# Shaping a minibinder against a fructose-like EIIB subunit

The target is the EIIB subunit of a fructose-like PTS transporter from Bacillota: MKFVAVCACPAGLMHTFMASKGLKKEMTKAGDEIKIETQSASGIENELTLEDVAQADAVILAIDTAIQGMERFNGKKIVQVSTTQVLKNTKGVIAQAKSLVKGE

The starting design is a helical minibinder of 80 residues: GPLEALVENIVEEIRDVIEDYVEGRGLVGGKPFRLSDAEKKELWRLYDEFKREAFKEEDKLFDILSRYMKKIDRIWLPNQ

Backbone model:
Amino acid sequence: MKFVAVCACPAGLMHTFMASKGLKKEMTKAGDEIKIETQSASGIENELTLEDVAQADAVILAIDTAIQGMERFNGKKIVQVSTTQVLKNTKGVIAQAKSLVKGE
Amino acid sequence: GPLEALVENIVEEIRDVIEDYVEGRGLVGGKPFRLSDAEKKELWRLYDEFKREAFKEEDKLFDILSRYMKKIDRIWLPNQ
């Protein structure tokens, strides 16, 4: 499966980076693809293009604040969680996203 | 138990992020992020303190994590 994600925290970099690294690590272990954009105090990194979103089976939003470019995900299957929820249970968030793709 | 396994996972994730930035693999705003030797030493000192507190008080993990993430961010936020 192919996923895209946005990780965003208004307070700082560590929540964003940890959520992003955790998702990437666990998704790669599962043999799935993921491209992760981060939005933080340092700006936007690895920004998702419309083509990236179109190719994705689902979107994971690990966000603690409103993000730029939310409209890119209109019509997509979305799992929305906080960055802390990703930190607490990365595998659970991924399982939820996969279930959403399969269970429509 | 389940709390200890969660603490272990979080401690590992913090270490992995710090390693990326200490080793020069981290980006801020799409650009390489530079740390001084003193900043690198302070990051590892904060990591060691976090690890000790988190294993000592596992049921307060995310409160402890929140405090240490703020301390670490003061070292590497671009506009501090």

The site centres on a hydrophobic patch formed by target Leu13, Met14, Phe17 and Met18. Around it lie target His15, Ser42, Glu45 and Leu87, along with the positive charges of target Lys21, Lys25 and Lys88. The binder meets this surface with its first and third helices and the loop after the first.

All structures and binding effects described here are computed, and none has been measured. Each step changes the incumbent, meaning the best binder so far.

## The helices over the hydrophobic patch

Step 1 makes Met69His and Leu77Tyr in the third helix, and there is reason to expect weaker binding. Binder Met69 originally rests against target Met14, His15 and Met18, and binder Leu77 against target Leu13. The variant cannot be placed reliably, so a mismatch between its more polar rings and the patch is only a guess. The starting design stays.

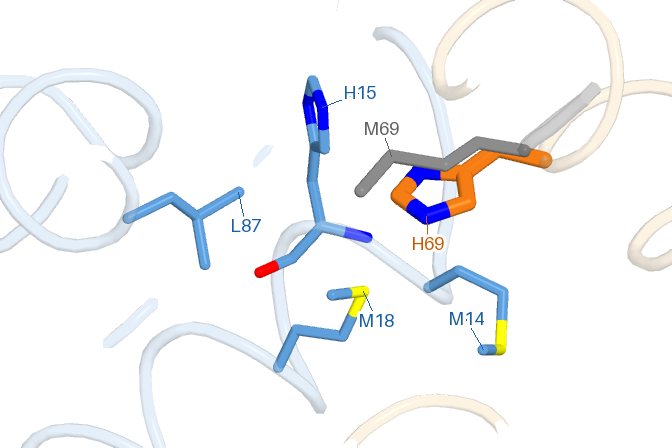
Met69His beside target Met14, His15 and Met18, with the old side chain gray, the new one orange and target residues blue. In every panel, a dashed line is a polar contact in that particular model; the description keeps to bonds found in a majority of the models.

In step 2, swapping in Glu13Ile and Met69Glu is predicted to give a much stronger binder. Where the first helix's glutamate only grazes the target, isoleucine settles against target Met18, Lys21 and Gly22. Binder Glu69 keeps methionine's neighbours and adds a hydrogen bond to target His15. Better hydrophobic burial, the new bond or both could be responsible. Both changes carry forward.

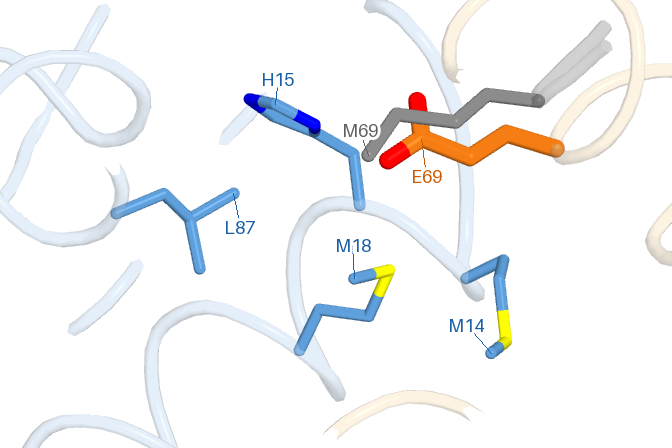
Met69Glu beside target Met14, His15 and Met18.

Step 3, Ser66Asp with Glu69Met, likely makes the binder looser than the incumbent. The hydrogen bond to target His15 disappears, as does a backbone bond between binder Gly29 and target Ser42. Binder position 66 has no lasting contact either way, which suggests that the glutamate is useful here, though the aspartate may carry its own cost. Neither change is kept.

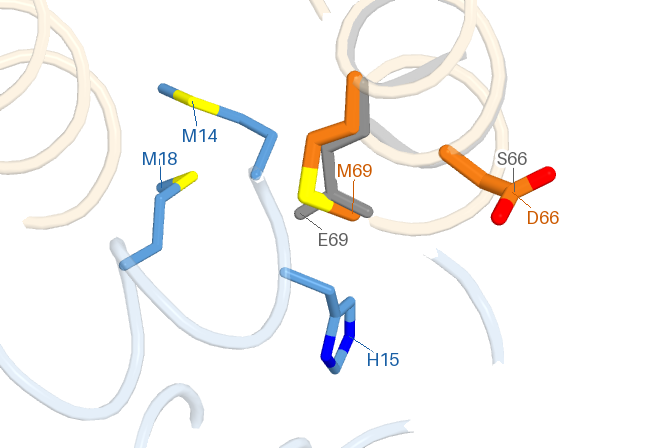
Glu69Met and Ser66Asp near target Met14, His15 and Met18.

With Ile14Met and Trp76Leu in step 4, affinity will probably increase. The binder's new methionine touches target Met14 and Met18, just as isoleucine does. Binder Leu76 reaches target Phe17 but gives up tryptophan's contacts with target Leu13 and Met14. The contacts do not explain the gain, but this variant becomes the incumbent.

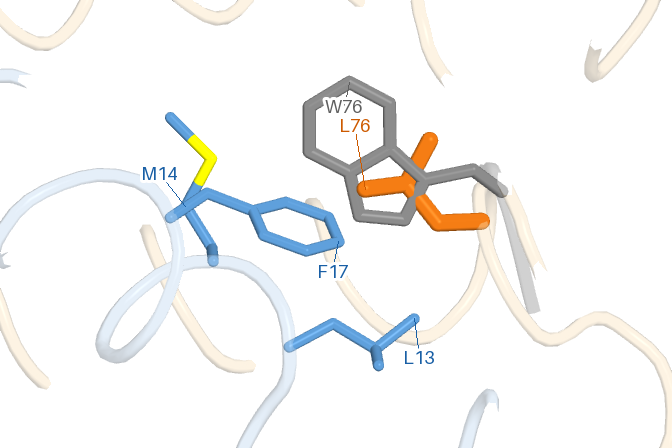
Trp76Leu beside target Leu13, Met14 and Phe17.

Step 5 tries Ile13Asp and Asp73Leu, and binding can be expected to weaken greatly. Binder Asp13 gains a salt bridge to target Lys25 but loses touch with target Lys21 and Gly22. In the third helix, leucine cannot reproduce aspartate's hydrogen bonds to the backbone of target Leu13 and Met14. The new charge pair apparently fails to repay these losses, and the incumbent stands.

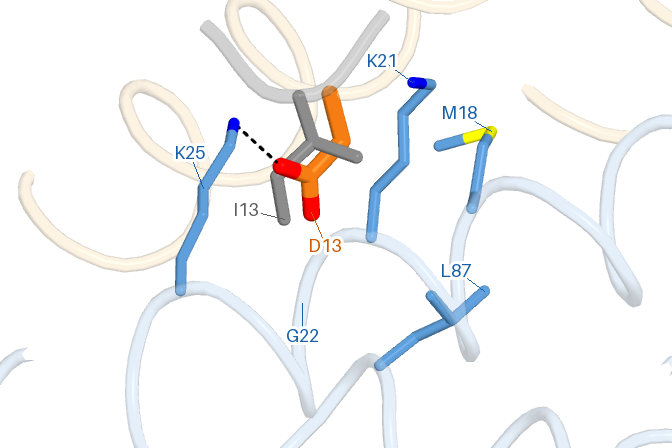
Ile13Asp among target Met18, Lys21, Gly22 and Lys25.

Swapping in Ile13Tyr and Leu27Lys at step 6 leaves predicted binding about equal. Tyrosine keeps isoleucine's partners and also reaches target Leu87, while the loop's new lysine leans on target Glu45. Binder position 13 seems to have room for a ring that covers the same surface. With no clear gain, the pair is set aside.

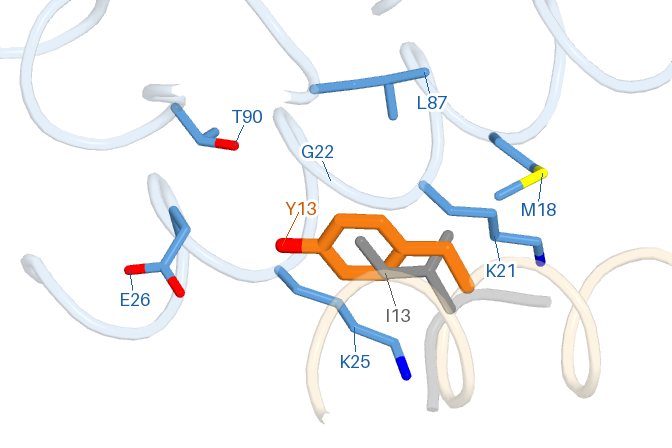
Ile13Tyr among target Met18, Lys21, Gly22 and Leu87.

Step 7 combines Leu6Phe, Met14Gln, Ile72Leu and Leu77Phe, likely loosening the binder. Binder positions 6 and 72 keep their partners, and binder Phe77 extends from target Leu13 to target Phe17 and Ser42. The glutamine, however, loses target Met14 and puts a polar amide by target Met18. That is a plausible cost, though it is not isolated. All four changes are dropped.

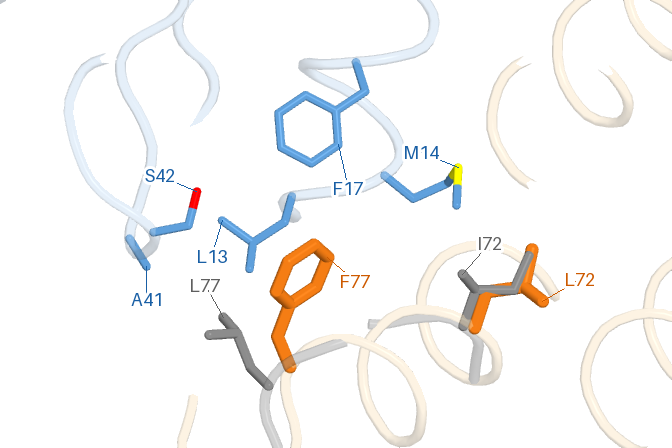
Leu77Phe and Ile72Leu near target Leu13, Met14, Phe17 and Ser42.

## Around target Met14 and His15

Given Met14Gln, Ile18Thr, Leu65Tyr and Glu69Asp in step 8, affinity will probably fall sharply. Three nonpolar binder side chains near target Met14 or Met18 acquire polar groups, and the acid that bonds to target His15 is shortened. Both packing and reach might suffer, but no dependable model of the complex emerges to show it. The incumbent remains.

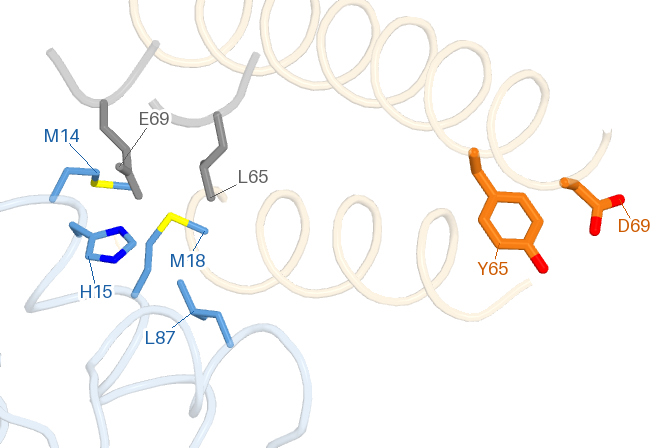
Glu69Asp and Leu65Tyr, overlaid on the earlier design's pose, near target Met14, His15 and Met18.

Step 9 brings Glu12Asp, Asp16Asn, Glu69Pro and Ile72Ala, with reason to expect far weaker binding. In the incumbent, the first two positions meet target Lys25 and Lys21, and the other two lie against target Met14. The variant's placement is uncertain. Proline is a natural suspect, since it disrupts helices and cannot replace the bond to target His15, while alanine offers less surface to bury. Nothing carries forward.

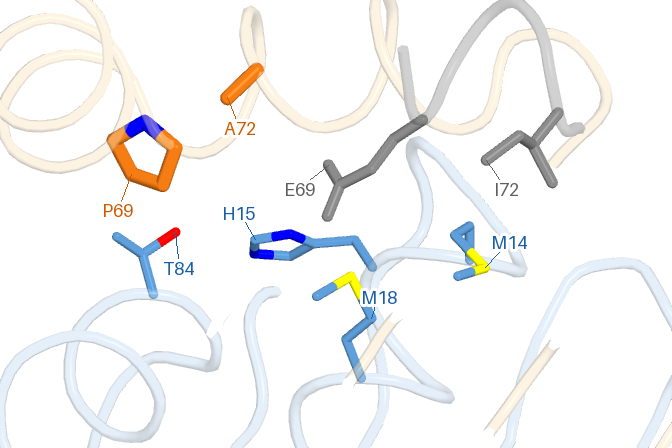
Glu69Pro and Ile72Ala, overlaid on the earlier design's pose, near target Met14, His15 and Met18.

In step 10, introducing Met14Leu, Tyr21Ile, Gly26Leu and Glu69Met is predicted to yield a stronger binder. Binder Ile21 largely relinquishes target Phe17, but the loop's new Leu26 meets that ring, and binder Phe33 now contacts target Leu13 and Phe17. Binder Leu14 retains only target Met18. The loop's added hydrophobic cover may outweigh losing the hydrogen bond to target His15, which would explain why Glu69Met fares differently here than in step 3. All four changes enter the incumbent.

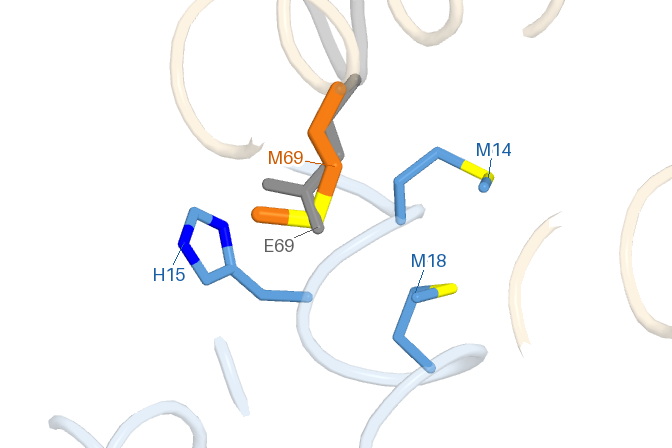
Glu69Met beside target Met14, His15 and Met18.

## The third helix and its neighbours

Step 11, with Leu14Glu, Leu27Arg, Gly29Leu and Phe62Tyr, likely makes the binder far looser. The two loop positions keep their relationships with target Glu45. Binder Glu14 presses a charge against nonpolar target Met18, and binder Tyr62 holds target Lys88 but loses target Leu87. Stripping water from a carboxylate is costly and may account for part of the drop. The set is discarded.

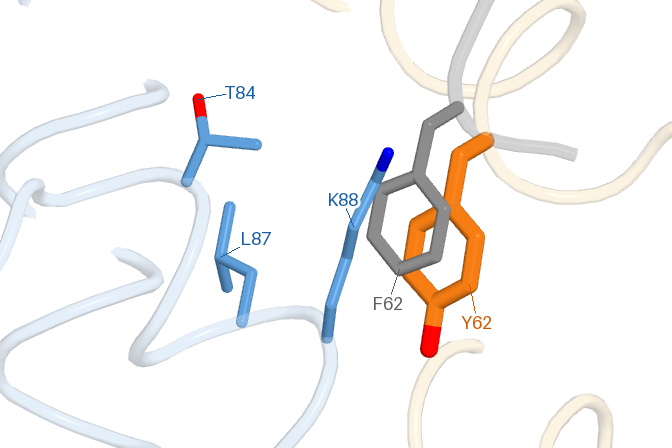
Phe62Tyr beside target Thr84, Leu87 and Lys88.

With Phe62Ser and Ile72Gln in step 12, affinity will probably decrease. Serine trades the ring's packing against target Leu87 and Lys88 for a hydrogen bond to that lysine. Glutamine still touches target Met14, but with a more polar side chain. Hydrophobic contact seems worth more than the new bond, and the incumbent stays.

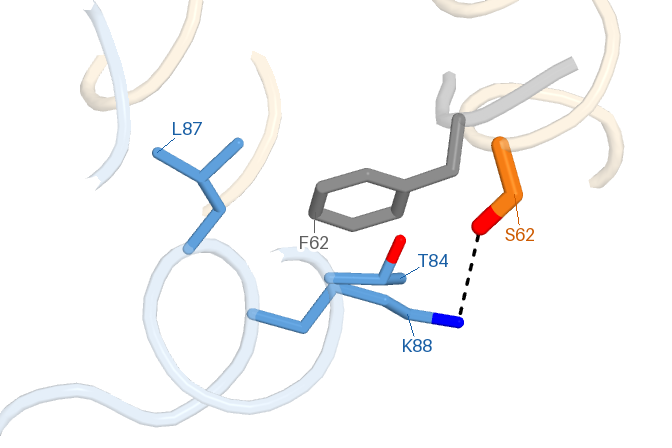
Phe62Ser beside target Thr84, Leu87 and Lys88.

Step 13 makes Glu4Arg, Lys51Ala, Glu58Gly and Ser66Glu, and binding is expected to be neither stronger nor weaker. None of the original residues, scattered across the binder, engages the target consistently. Binder Glu66 gains a hydrogen bond to target His15, perhaps worth little because water competes for both partners. These changes are not adopted.

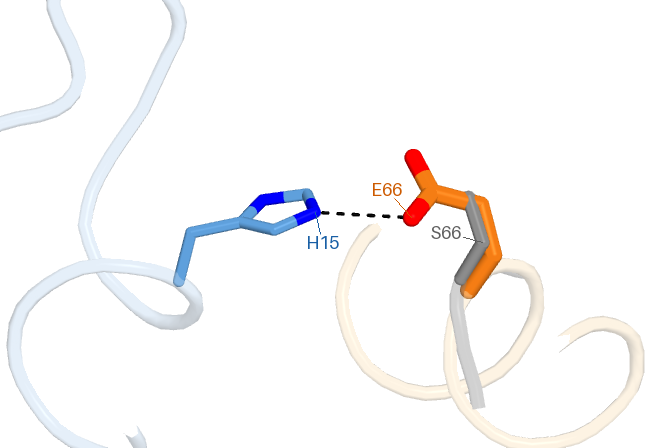
Ser66Glu beside target His15.

Swapping in Asn9Val and Asp73Leu at step 14 gives a weaker binder by prediction. Valine removes the first helix's hydrogen bond from this position to target Lys25. Leucine touches target Met14 but forfeits the bonds to the backbone of target Leu13 and Met14. Backbone amides near the start of a helix often lack partners, so a carboxylate plausibly suits this spot. The incumbent is retained.

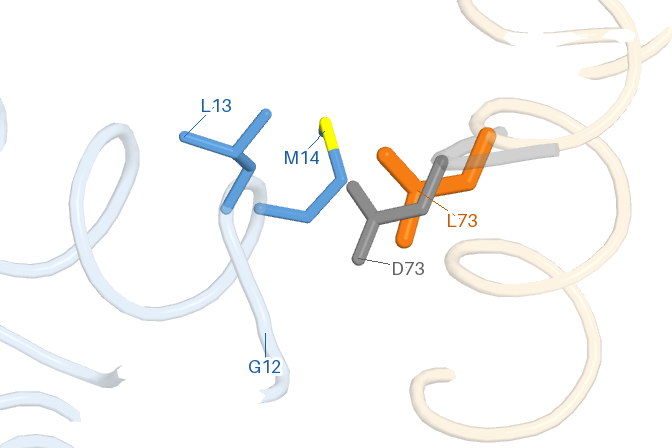
Asp73Leu beside target Gly12, Leu13 and Met14.

Step 15 pairs Glu12Trp with Asp73Phe, likely leaving the binder much looser. Tryptophan lies along target Lys25 without the former salt bridge, and phenylalanine touches target Leu13 without the backbone bonds. This pair is rejected too. Every variant lacking binder Asp73 fares worse, which points to its importance, although each carries a second change.

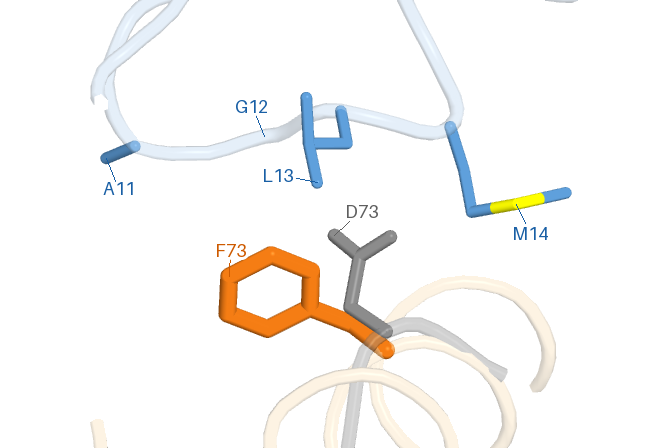
Asp73Phe beside target Ala11, Gly12, Leu13 and Met14.

## The loop beside target Phe17

With Glu19Arg, Leu26Ile, Val28Ala and Glu39Asp in step 16, affinity will probably stay put. Binder Ile26 still covers target Phe17. The smaller Ala28 in the binder's loop only brushes target Ser42, but nearby backbone bonds form to target Ser42 and Glu45, possibly compensating. Binder positions 19 and 39 make no persistent contact. The incumbent holds.

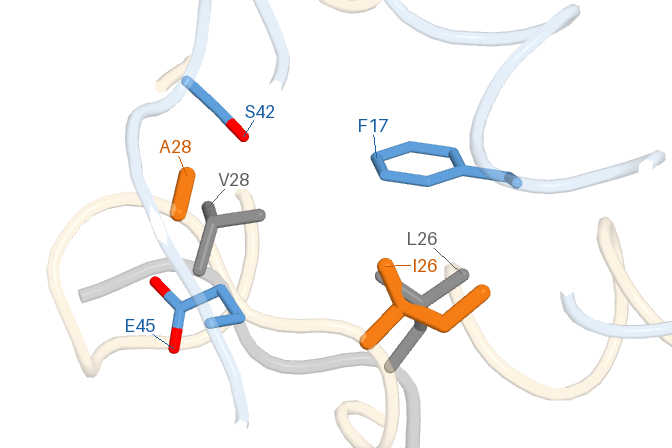
Val28Ala and Leu26Ile near target Phe17, Ser42 and Glu45.

Step 17 tries Glu4Arg, Leu26Ile, Lys70Ala and Pro78Lys, and there is reason to expect essentially unchanged binding. Isoleucine again takes leucine's place against target Phe17, suggesting that either branched side chain serves. The other three positions have no regular target partner before or after. None of the changes is kept.

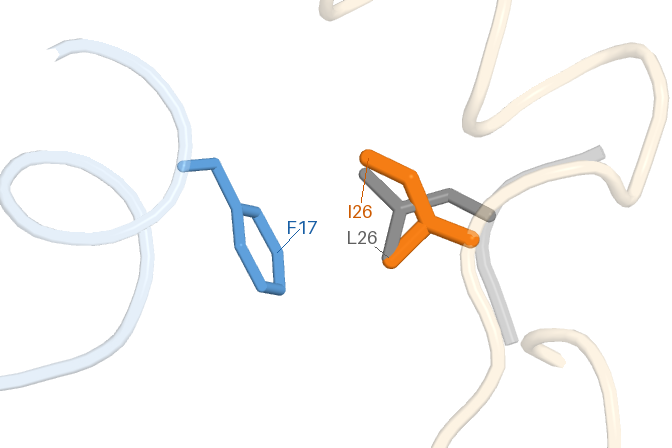
Leu26Ile beside target Phe17.

## The whole interface

The best design overall is the one from step 10: GPLEALVENIVEILRDVIEDIVEGRLLVGGKPFRLSDAEKKELWRLYDEFKREAFKEEDKLFDILSRYMKKIDRILLPNQ

It differs from the start by Glu13Ile, Ile14Leu, Tyr21Ile, Gly26Leu and Trp76Leu, with binder position 69 back at methionine. Its interface is modelled with confidence, and it is predicted to bind far more strongly than the starting design.

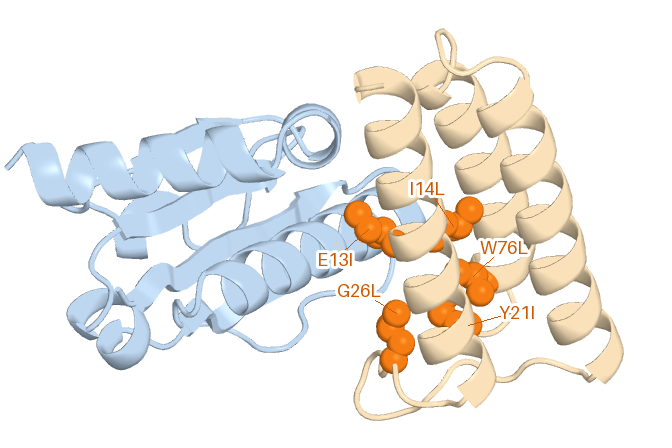
The final complex, with the target pale blue, the binder pale orange and side chains that differ from the start as orange spheres.

The predictions favor broad nonpolar cover over target Leu13, Met14, Phe17 and Met18. On the binder, that means isoleucine or tyrosine at 13, a hydrophobic residue such as leucine at 14, and leucine or isoleucine at 26, supported by Val17, Phe33, Ile72, Leu76 and Leu77. Binder Phe62 extends this cover to target Leu87 and Lys88. Binder position 69 accommodates methionine or a glutamate that bonds to target His15.

They also favor polar residues with specific partners: binder Asp73 against the backbone of target Leu13 and Met14, and binder Glu12 and Asp20 opposite target Lys25 and Lys21, respectively.

Because the changes come in groups, the cautions are inferences. The predictions argue against giving the binder an acid at 13, polar or charged side chains at 14, 62 or 72, histidine, aspartate or proline at 69, or a hydrophobic replacement for Asp73.